# Fitting a nanobody to the helices of a ribosomal subunit interface protein

A proline sits partway along a helix, an unusual place for a residue that cannot donate a backbone hydrogen bond. Its ring lies among hydrophobic side chains, with charged and polar ones close by. This is our site on the ribosomal subunit interface protein from Candidatus Doudnabacteria, and the binder is a nanobody. All the structures and outcomes here are computed, and none is measured in an experiment.

Target sequence (possibly one domain of the protein): MNITIKTTNFKLTNAIREYVENKLKSLYRHSGKLQIARIELEFLETKHTGEKYRAEATVDAPHAVYRAESTMTDLYASIDTLIPKIVTQIEKNKEKSVSKNRKAQRELKAQQ

Starting nanobody: EVQLVESGGGLVQAGGSLRLSCVASGITISGETLAWYRQPPGNERDWVATIKPDGTQYADSVKGRFTVSRDNAKNTLYLQMNSLEPEDTATYYCWDSNNLIWGQGTLVTVSS

Predicted structure:
């Protein structure tokens, strides 16, 4: 899986890069079909919301694109919360594919 | 096989309290990063609380009312919910960040 990381309004350190890469590699164990992961990390500061970090992931698979976003006061917490959101989508996609395959098999059988 | 099983949900009046349990099997929780999420009806799963070996974190909406803890001897994660409000109505899920595993959820309904 190819991983690209873009940061906005703060520096991408080796520690942050390794943390993101390790978290996304753990997804590969959950689904071996993941191809590309694009990660955007952004530091946000406003009078009304204070200091926050936005984390966004876009993960490509052969027939699906998974996207998650989180904004929290801690950068690592924002990264951490992306993972369960993507896992939920992978699990929903797997259930959808199994049902579709069973339906297609029944329809083929009925035509015979 | 790694499993997380939530229990302790139910119907409670506003201002009441509940304690949710998440029993783990197939792993030892003492070193894990564990979290509670909740899914209000018709909405996405939202982060509630995280417990790490070195600390805890809470969503702003539950700070001071909810407490996450673990009992290593029982291999169980807890969520103590006090001063419950109708907006706390949701299915509550536990999450293991190390193994990327969701529990099946327990429903909490808070009536006014």
């Amino acid at each position: 899986m190819n991983i690209t990381i873009k940061t906005t309004n703060f520096k991408l350190t080796n520690a942050i890069r390794e943390y993101v890469e390790n978290k996304l590699k753990s997804l590969y164990r959950h689904s071996g079909k993941l191809q590309i992961a694009r990660i955007e990390l952004e530091f946000l500061e406003t009078k009304h919301t204070g200091e926050k970090y936005r984390a966004e992931a876009t993960v490509d698979a052969p027939h699906a694109v998974y996207r998650a976003e989180s904004t929290m006061t801690d950068l690592y917490a924002s990264i951490d919360t992306l993972i369960p959101k993507i896992v939920t989508q992978i699990e929903k996609n797997k259930e959808k594919s199994v049902s579709k395959n069973r339906k297609a098999q029944r329809e083929l059988k009925a035509q015979q | 096989e790694v499993q997380l099983v939530e229990s302790g949900g139910g119907l409670v009046q506003a201002g009441g309290s509940l304690r949710l349990s998440c029993v783990a099997s197939g792993i030892t929780i003492s070193g894990e990063t564990l979290a509670w999420y909740r899914q209000p009806p018709g909405n996405e799963r939202d982060w509630v609380a995280t417990i790490k070996p070195d600390g805890t974190q809470y969503a702003d909406s539950v700070k001071g009312r909810f407490t996450v803890s673990r009992d290593n001897a029982k291999n169980t994660l807890y969520l103590q919910m006090n001063s419950l409000e109708p907006e706390d109505t949701a299915t509550y899920y536990c999450w293991d960040s190390n193994n990327l595993i969701w529990g099946q959820g327990t429903l909490v309904t808070v009536s006014s």

Numbering runs sequentially along each chain, with no antibody scheme. At the start, the binder's framework residues Tyr37 and Trp102 rest on that proline, the target's Pro84, while framework Trp47 lies against target Met72 and Thr81. From the CDR3 loop, Trp95 and Leu100 cover neighbouring hydrophobic surface.

Edits always refer to the binder. Each variant is built on and compared with the current lead, the best design so far.

## 1. What do K52N, W95S and L100Y do together?

Lys52, in CDR2, grazes the target's Asp80. Trp95 packs against target Ile83, Pro84 and Val87, and Leu100 against Ser26, Leu27 and Ile83.

Result: Computed binding goes down sharply, and the model finds no reliable pose. Trading a large ring for serine probably leaves hydrophobic surface uncovered, though any of the edits could contribute.

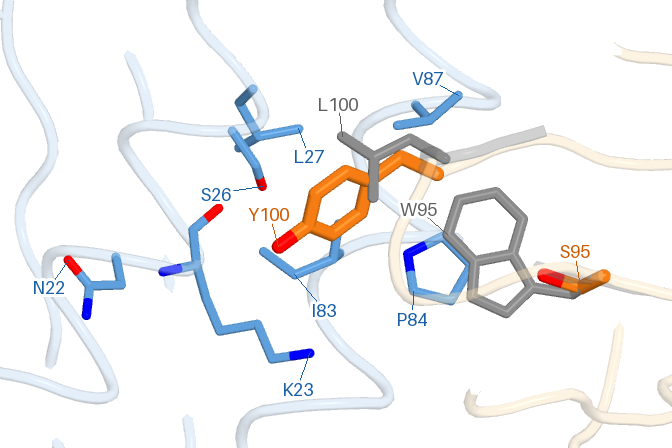
L100Y and W95S overlaid on the earlier pose near target Leu27, Ile83 and Pro84, with old side chains gray, new ones orange and target residues blue. These views use one predicted model apiece and draw its polar contacts as dashes; only those that persist from model to model count as bonds in the text.

## 2. How does Q57H fare with S97R and L100I?

Gln57, in CDR2, lightly touches target Asp74 and Ala77, and Ser97, in CDR3, brushes Lys23. Leu100, against Ser26, Leu27 and Ile83, becomes its isomer.

Result: The variant badly underperforms in silico, with no dependable placement. Arginine would bring a positive charge beside the target's Lys23, a plausible but unisolated cause.

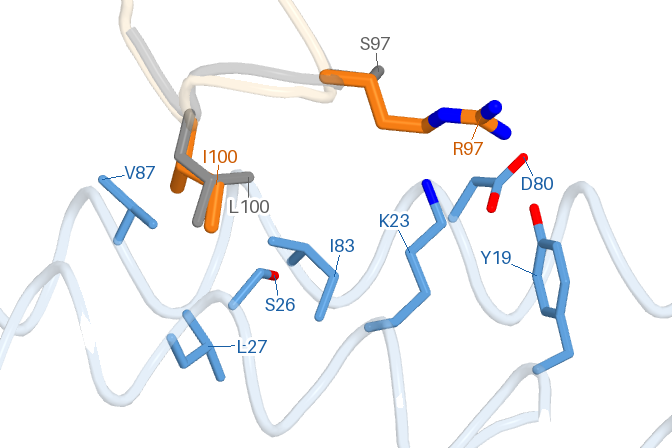
L100I and S97R overlaid on the earlier pose, near target Lys23, Leu27 and Ile83.

## 3. What about T28N, Q57Y and S97T?

Thr28, in CDR1, has no lasting contact. Gln57 skims target Asp74 and Ala77, and Ser97 skims Lys23.

Result: This variant is less likely to bind, by the model. Its pose is uncertain, and the slight contacts of the original residues don't explain why.

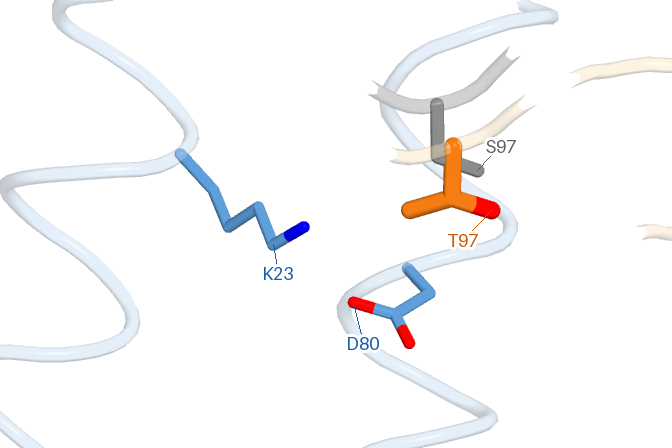
S97T beside target Lys23 and Asp80.

## 4. What happens with K52N, Q57R and L100Q?

Lys52 and Gln57 sit at the fringe of target Asp80 and Asp74 respectively. Leu100, on Ser26, Leu27 and Ile83, gives way to a polar amide.

Result: Computed binding falls a long way, and no convincing complex forms. Glutamine may be a poor match for the greasy Leu27 and Ile83, but the CDR2 edits cloud the picture.

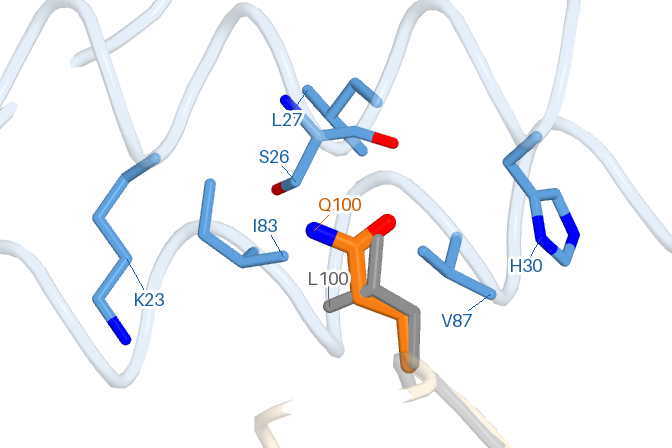
L100Q overlaid on the earlier pose, near target Ser26, Leu27 and Ile83.

## 5. What does L100W do alone?

Leu100 spans the target's Ser26, Leu27 and Ile83. Tryptophan offers a much larger hydrophobic surface.

Result: The variant underperforms in silico and lacks a trustworthy pose. This time the cause is a single edit, and the rigid double ring is probably too bulky for the spot.

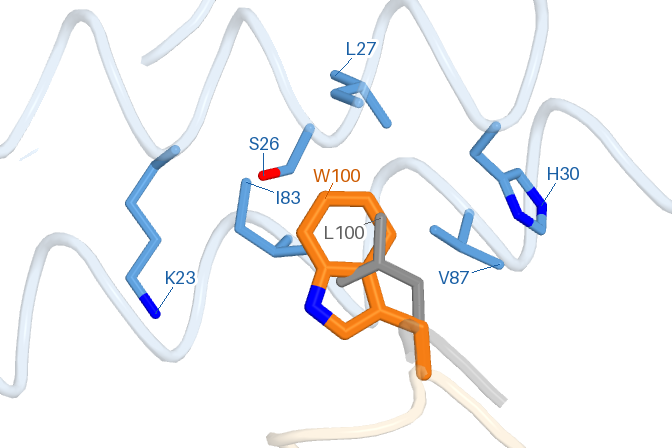
L100W among target Ser26, Leu27, His30 and Ile83.

## 6. How do S97Y, N98G and L100Y change CDR3?

Ser97 just reaches target Lys23, Asn98 just reaches Arg29, and Leu100 lies on Ser26, Leu27 and Ile83.

Result: Computed binding goes down, and the model cannot settle on a pose. The added rings may crowd the helices, while glycine may loosen the loop. The starting design remains the lead.

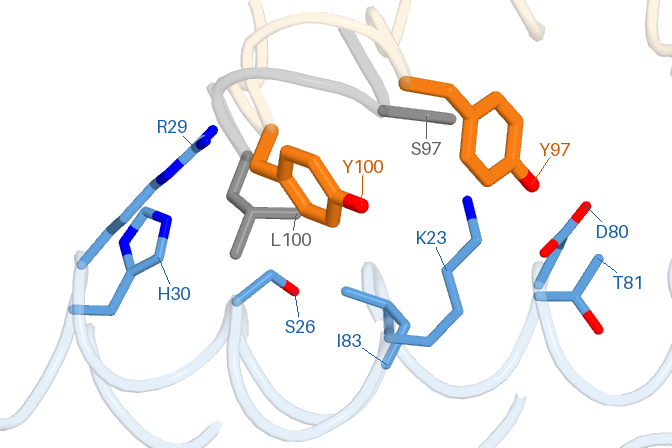
L100Y and S97Y near target Lys23, Ser26, His30 and Ile83.

## 7. What comes of G55R, N98D and L100I?

Gly55, in CDR2, makes no steady contact, and Asn98 grazes target Arg29. Leu100 again leaves its place on Ser26, Leu27 and Ile83.

Result: The variant is far more likely to bind, by the model, and all three edits carry forward. Ile100 packs against target Ser26, His30 and Val87, Asp98 edges up to Lys23 and Ser26, and Arg55 has no stable partner. Elsewhere, Trp47 reaches target Ala77, Lys52 hydrogen-bonds to Tyr19, and Gln57 to Asp74.

The whole binder seems to seat better, perhaps helped by an acid near the target's lysine. No single edit can take the credit.

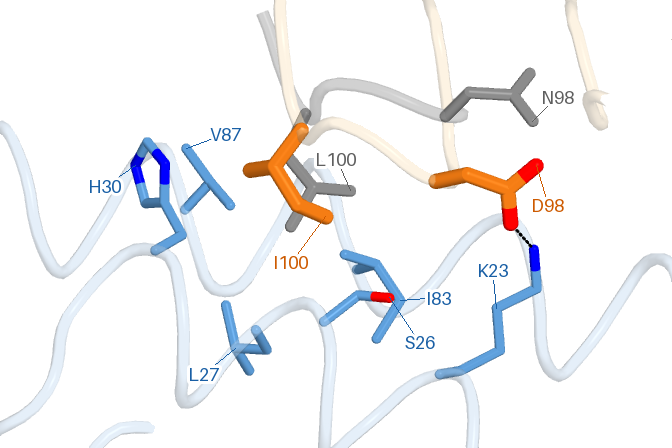
L100I and N98D near target Lys23, Ser26, His30 and Val87.

## 8. What is the effect of I100F?

In the current lead, Ile100 sits against target Ser26, His30 and Val87. Phenylalanine puts a flat ring there.

Result: Computed binding drops. Phe100 keeps those neighbours and adds Leu27 and Ile83, but Trp47 leaves target Ala77, and the hydrogen bonds from Lys52 to Tyr19 and Ser97 to Lys23 disappear. The ring probably nudges the binder out of register, so extra local packing costs contacts elsewhere.

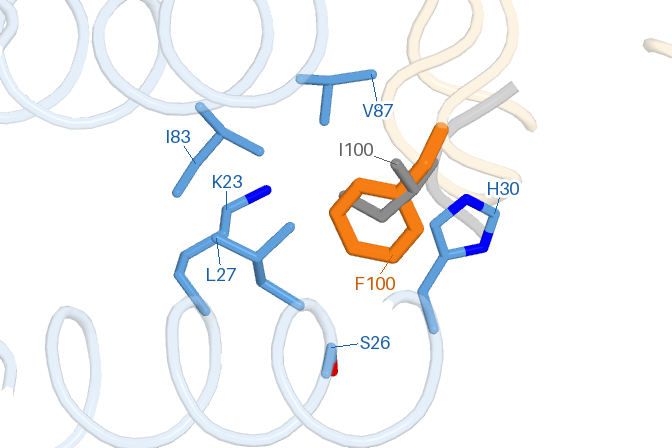
I100F among target Ser26, Leu27, His30, Ile83 and Val87.

## 9. Does T33S change anything?

Thr33, in CDR1, only brushes the target's Lys23. Serine keeps its hydroxyl and drops its methyl.

Result: Computed binding is essentially unchanged, so Thr33 stays. Ser33 brushes the same lysine, and Ile100 picks up target Leu27. The methyl seems to matter little in this lead.

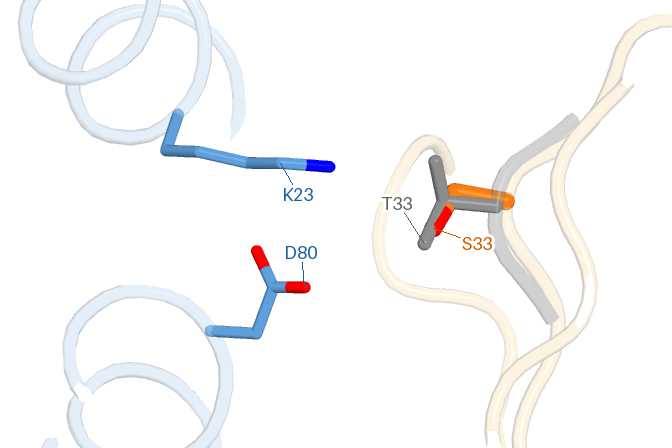
T33S beside target Lys23 and Asp80.

## 10. How does the loop respond to D98P and N99T?

Asp98 lightly touches target Lys23 and Ser26, and its CDR3 neighbour Asn99 lightly touches His30.

Result: The model rates this variant much less likely to bind and cannot place it with confidence. Proline removes a charge and restricts the backbone, so these edits may disturb the turn that presents Ile100.

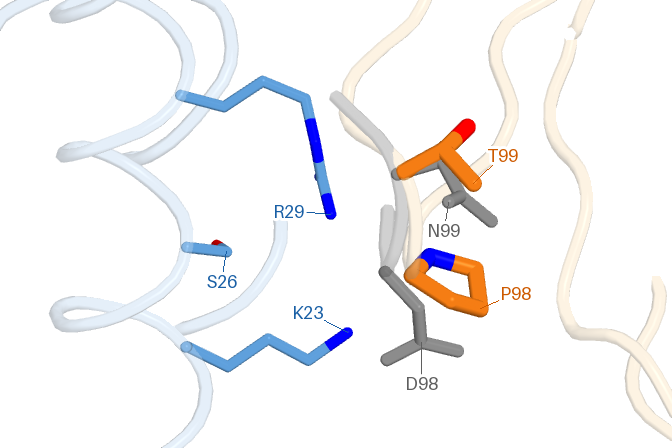
D98P and N99T near target Lys23, Ser26 and Arg29.

## 11. Where do Q57M, D98N and I100L take us?

Gln57 hydrogen-bonds to target Asp74. Asp98, near Lys23 and Ser26, and Ile100, on Ser26, His30 and Val87, return to their starting identities.

Result: The variant underperforms the current lead in silico. Met57 cannot make the hydrogen bond, Asn98 loses touch with the target, and Leu100 shifts to Leu27, His30 and Ile83. Trp95 gains target Ile83, but the links from Trp47 to Ala77, Lys52 to Tyr19 and Ser97 to Lys23 go. Arg55 is still present, so it apparently cannot preserve that network by itself.

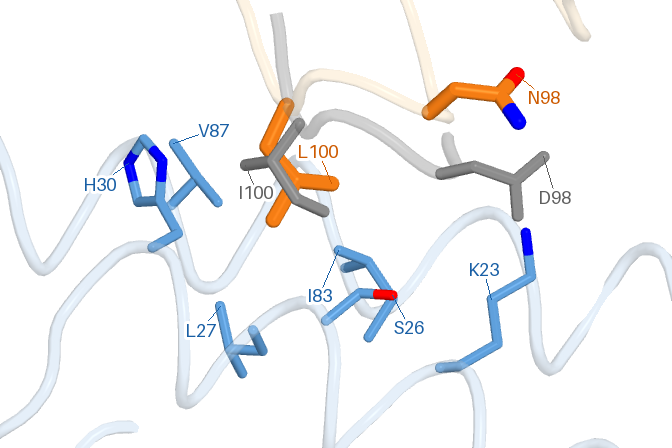
I100L and D98N near target Lys23, Leu27, His30 and Ile83.

## 12. What does W95M do at the proline?

Trp95 packs against the target's Pro84. Methionine is also hydrophobic, but slimmer and more flexible.

Result: Computed binding plunges, with no reliable pose. Aromatic faces pair well with proline rings, and a flexible chain probably cannot replace tryptophan's broad surface.

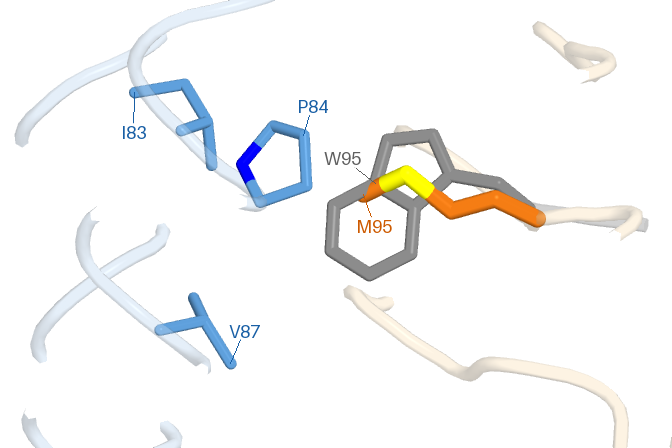
W95M beside target Ile83, Pro84 and Val87.

## 13. What about Q57Y, S97N and I100K?

Gln57 and Ser97 hydrogen-bond to target Asp74 and Lys23 respectively, while Ile100 rests on Ser26, His30 and Val87.

Result: In silico, the variant underperforms by a wide margin, and its position is unresolved. A charged lysine likely suits the hydrophobic patch poorly, though both hydrogen-bonding residues change too.

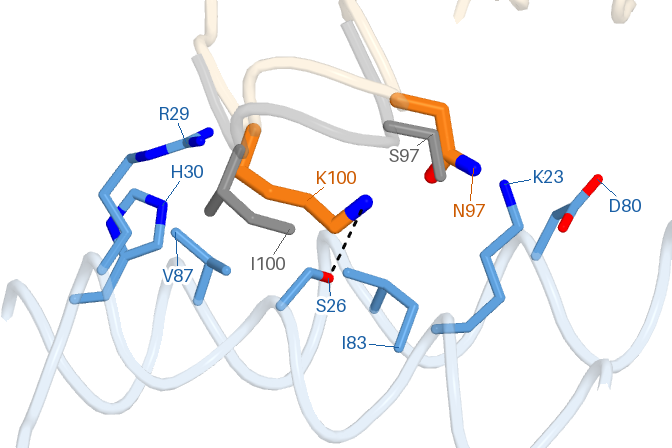
I100K and S97N near target Lys23, Ser26, His30 and Val87.

## 14. What does S97T do alone?

Ser97 hydrogen-bonds to the target's Lys23. Threonine adds a methyl beside the hydroxyl.

Result: Computed binding goes up, and Thr97 joins the lead. It packs against target Lys23 and Ile83, while Thr33 now makes the hydrogen bond to Lys23. The methyl plausibly fills a small gap. The same edit appears in variant 3, whose drop may therefore reflect its companion edits or the earlier background.

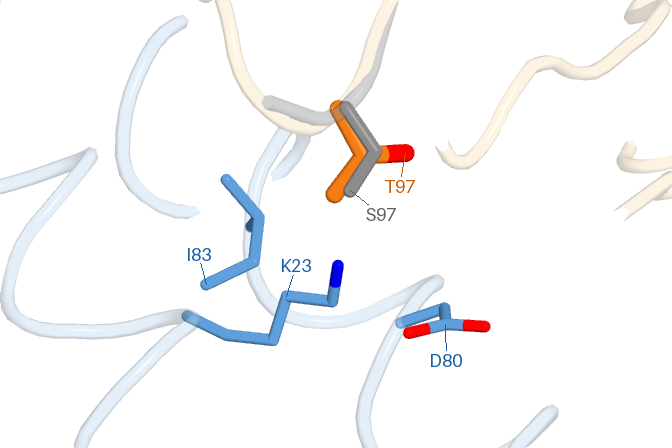
S97T among target Lys23, Asp80 and Ile83.

## 15. How do E32N and K52S fare?

Glu32, in CDR1, has no steady contact. Lys52 now packs against and hydrogen-bonds to target Tyr19, and forms a salt bridge with Asp80.

Result: The variant outperforms the current lead in silico, and both edits are kept. Neither new residue holds the target. Instead, Arg55 takes up the hydrogen bond to Tyr19 and the salt bridge to Asp80, and Gln57 packs against Asp74. Shortening residue 52 may make room for the arginine, although E32N could also contribute.

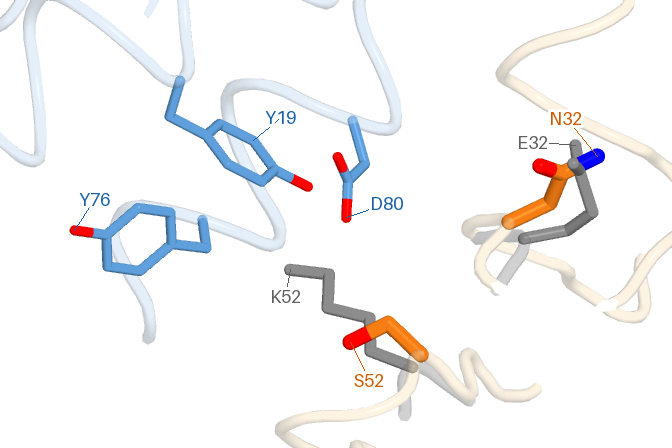
K52S and E32N with target Tyr19, Tyr76 and Asp80.

## 16. What happens with R55G?

Arg55 hydrogen-bonds to target Tyr19, lies against Tyr76 and pairs with Asp80. Glycine is the starting residue.

Result: Computed binding goes down steeply, and the pose becomes uncertain. With Lys52 already gone, presumably nothing is left to supply a positive charge to the target's Asp80. A residue that arrives without contacts can come to matter once its neighbours change.

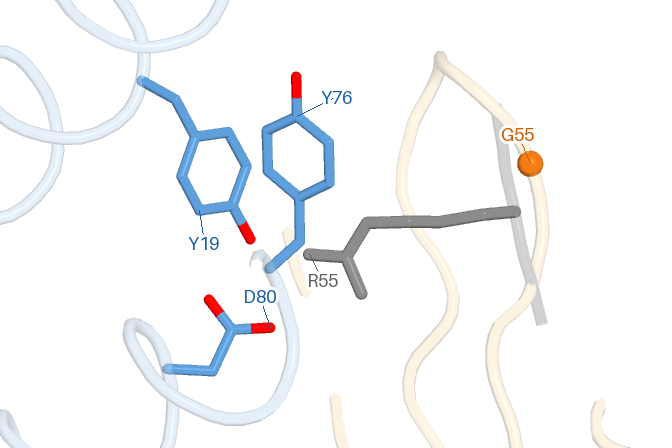
R55G near target Tyr19, Tyr76 and Asp80.

## 17. What is the effect of T33E?

Thr33 hydrogen-bonds to the target's Lys23. Glutamate brings greater length and a negative charge.

Result: By the model, binding is far less likely, and no firm pose emerges. A salt bridge to the lysine is conceivable, but target Asp80 is also close and may repel the acid. Glutamate could also be too long for a spot that accepts threonine and serine.

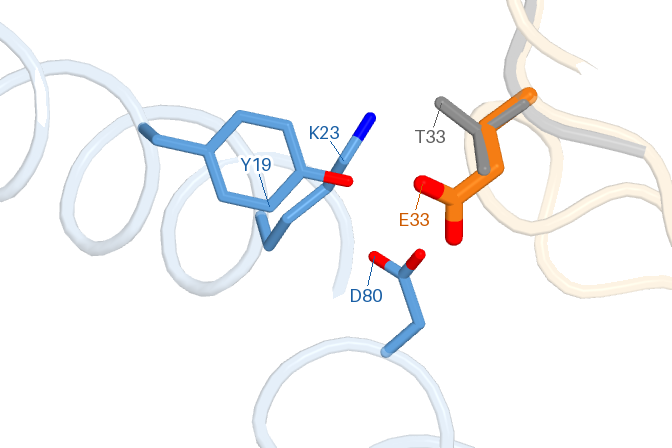
T33E overlaid on the earlier pose, near target Tyr19, Lys23 and Asp80.

## 18. What do T33I, W95F and T97H do together?

Thr33 hydrogen-bonds to target Lys23, Trp95 covers Pro84, and Thr97 fits against Lys23 and Ile83.

Result: The variant heavily underperforms in silico, without a credible pose. A lost hydroxyl at 33, a smaller ring at 95 and extra bulk at 97 are all possible causes.

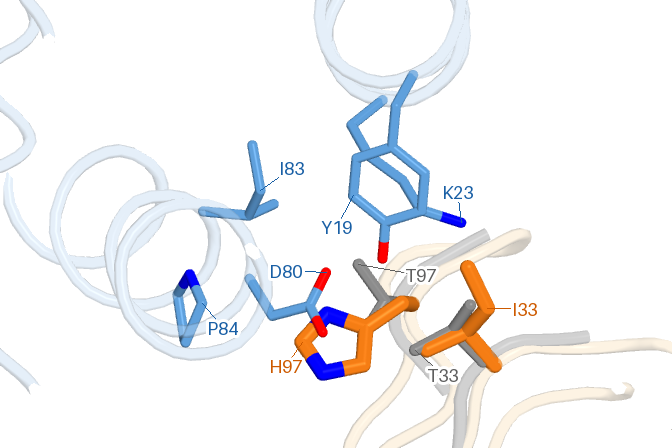
T97H and T33I overlaid on the earlier pose, near target Lys23, Asp80 and Ile83.

## 19. And T33I with T50E and T97I?

Thr33 and Thr97 both meet target Lys23, with Thr97 also touching Ile83. Thr50, in CDR2, grazes Asp80.

Result: Computed binding falls sharply, and the model again cannot place the binder. The isoleucines remove hydroxyls near the target's lysine, and Glu50 puts an acid near its aspartate. Either change could be costly.

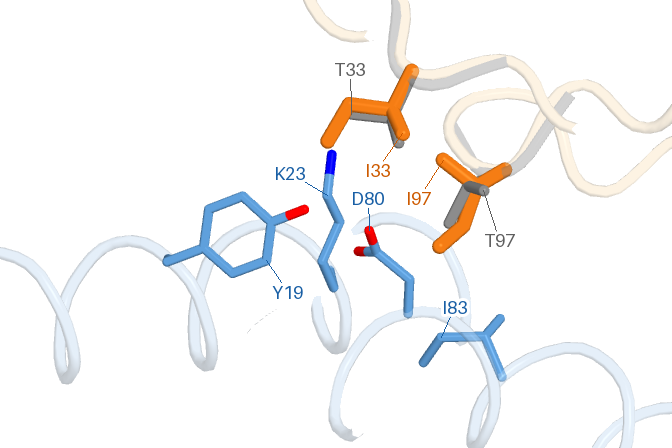
T97I and T33I overlaid on the earlier pose, near target Tyr19, Lys23 and Asp80.

## What this target wants from a binder

The best design is variant 15, which carries E32N, K52S, G55R, S97T, N98D and L100I. It has a confidently modelled interface and is predicted to bind far better than the start.

Final nanobody: EVQLVESGGGLVQAGGSLRLSCVASGITISGNTLAWYRQPPGNERDWVATISPDRTQYADSVKGRFTVSRDNAKNTLYLQMNSLEPEDTATYYCWDTDNIIWGQGTLVTVSS

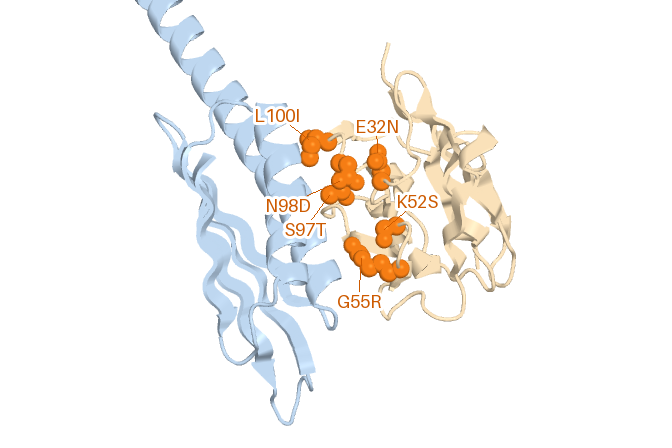
The final complex, with the target pale blue, the binder pale orange and the side chains that differ from the start as orange spheres.

The predictions favor aromatic cover for the target's Pro84, supplied by binder Tyr37, Trp95 and Trp102, with Trp47 on target Met72, Ala77 and Thr81. Of these, only Trp95 is edited, and every variant replacing it fares much worse. At binder position 100, they favor a compact hydrophobic side chain, here isoleucine against target Ser26, His30 and Val87.

Around the target's Lys23, the preference is for small hydroxyl-bearing residues. Thr33 hydrogen-bonds to it, and Thr97 packs between it and Ile83. The binder's Asp98 adds a salt bridge to the lysine and a backbone hydrogen bond to Ser26.

In CDR2, the predictions favor arginine at 55 to engage target Tyr19, Tyr76 and Asp80, alongside a small residue at 52. Gln57 supplies a hydrogen bond to target Asp74.

The clearest things to avoid, from single edits, are large rings at 100, methionine at 95, glutamate at 33 and losing Arg55 once Lys52 is gone. Bulk at 97, proline at 98, an acid at 50 and polar or charged residues at 100 also look unfavorable in the model, though they appear only alongside other edits.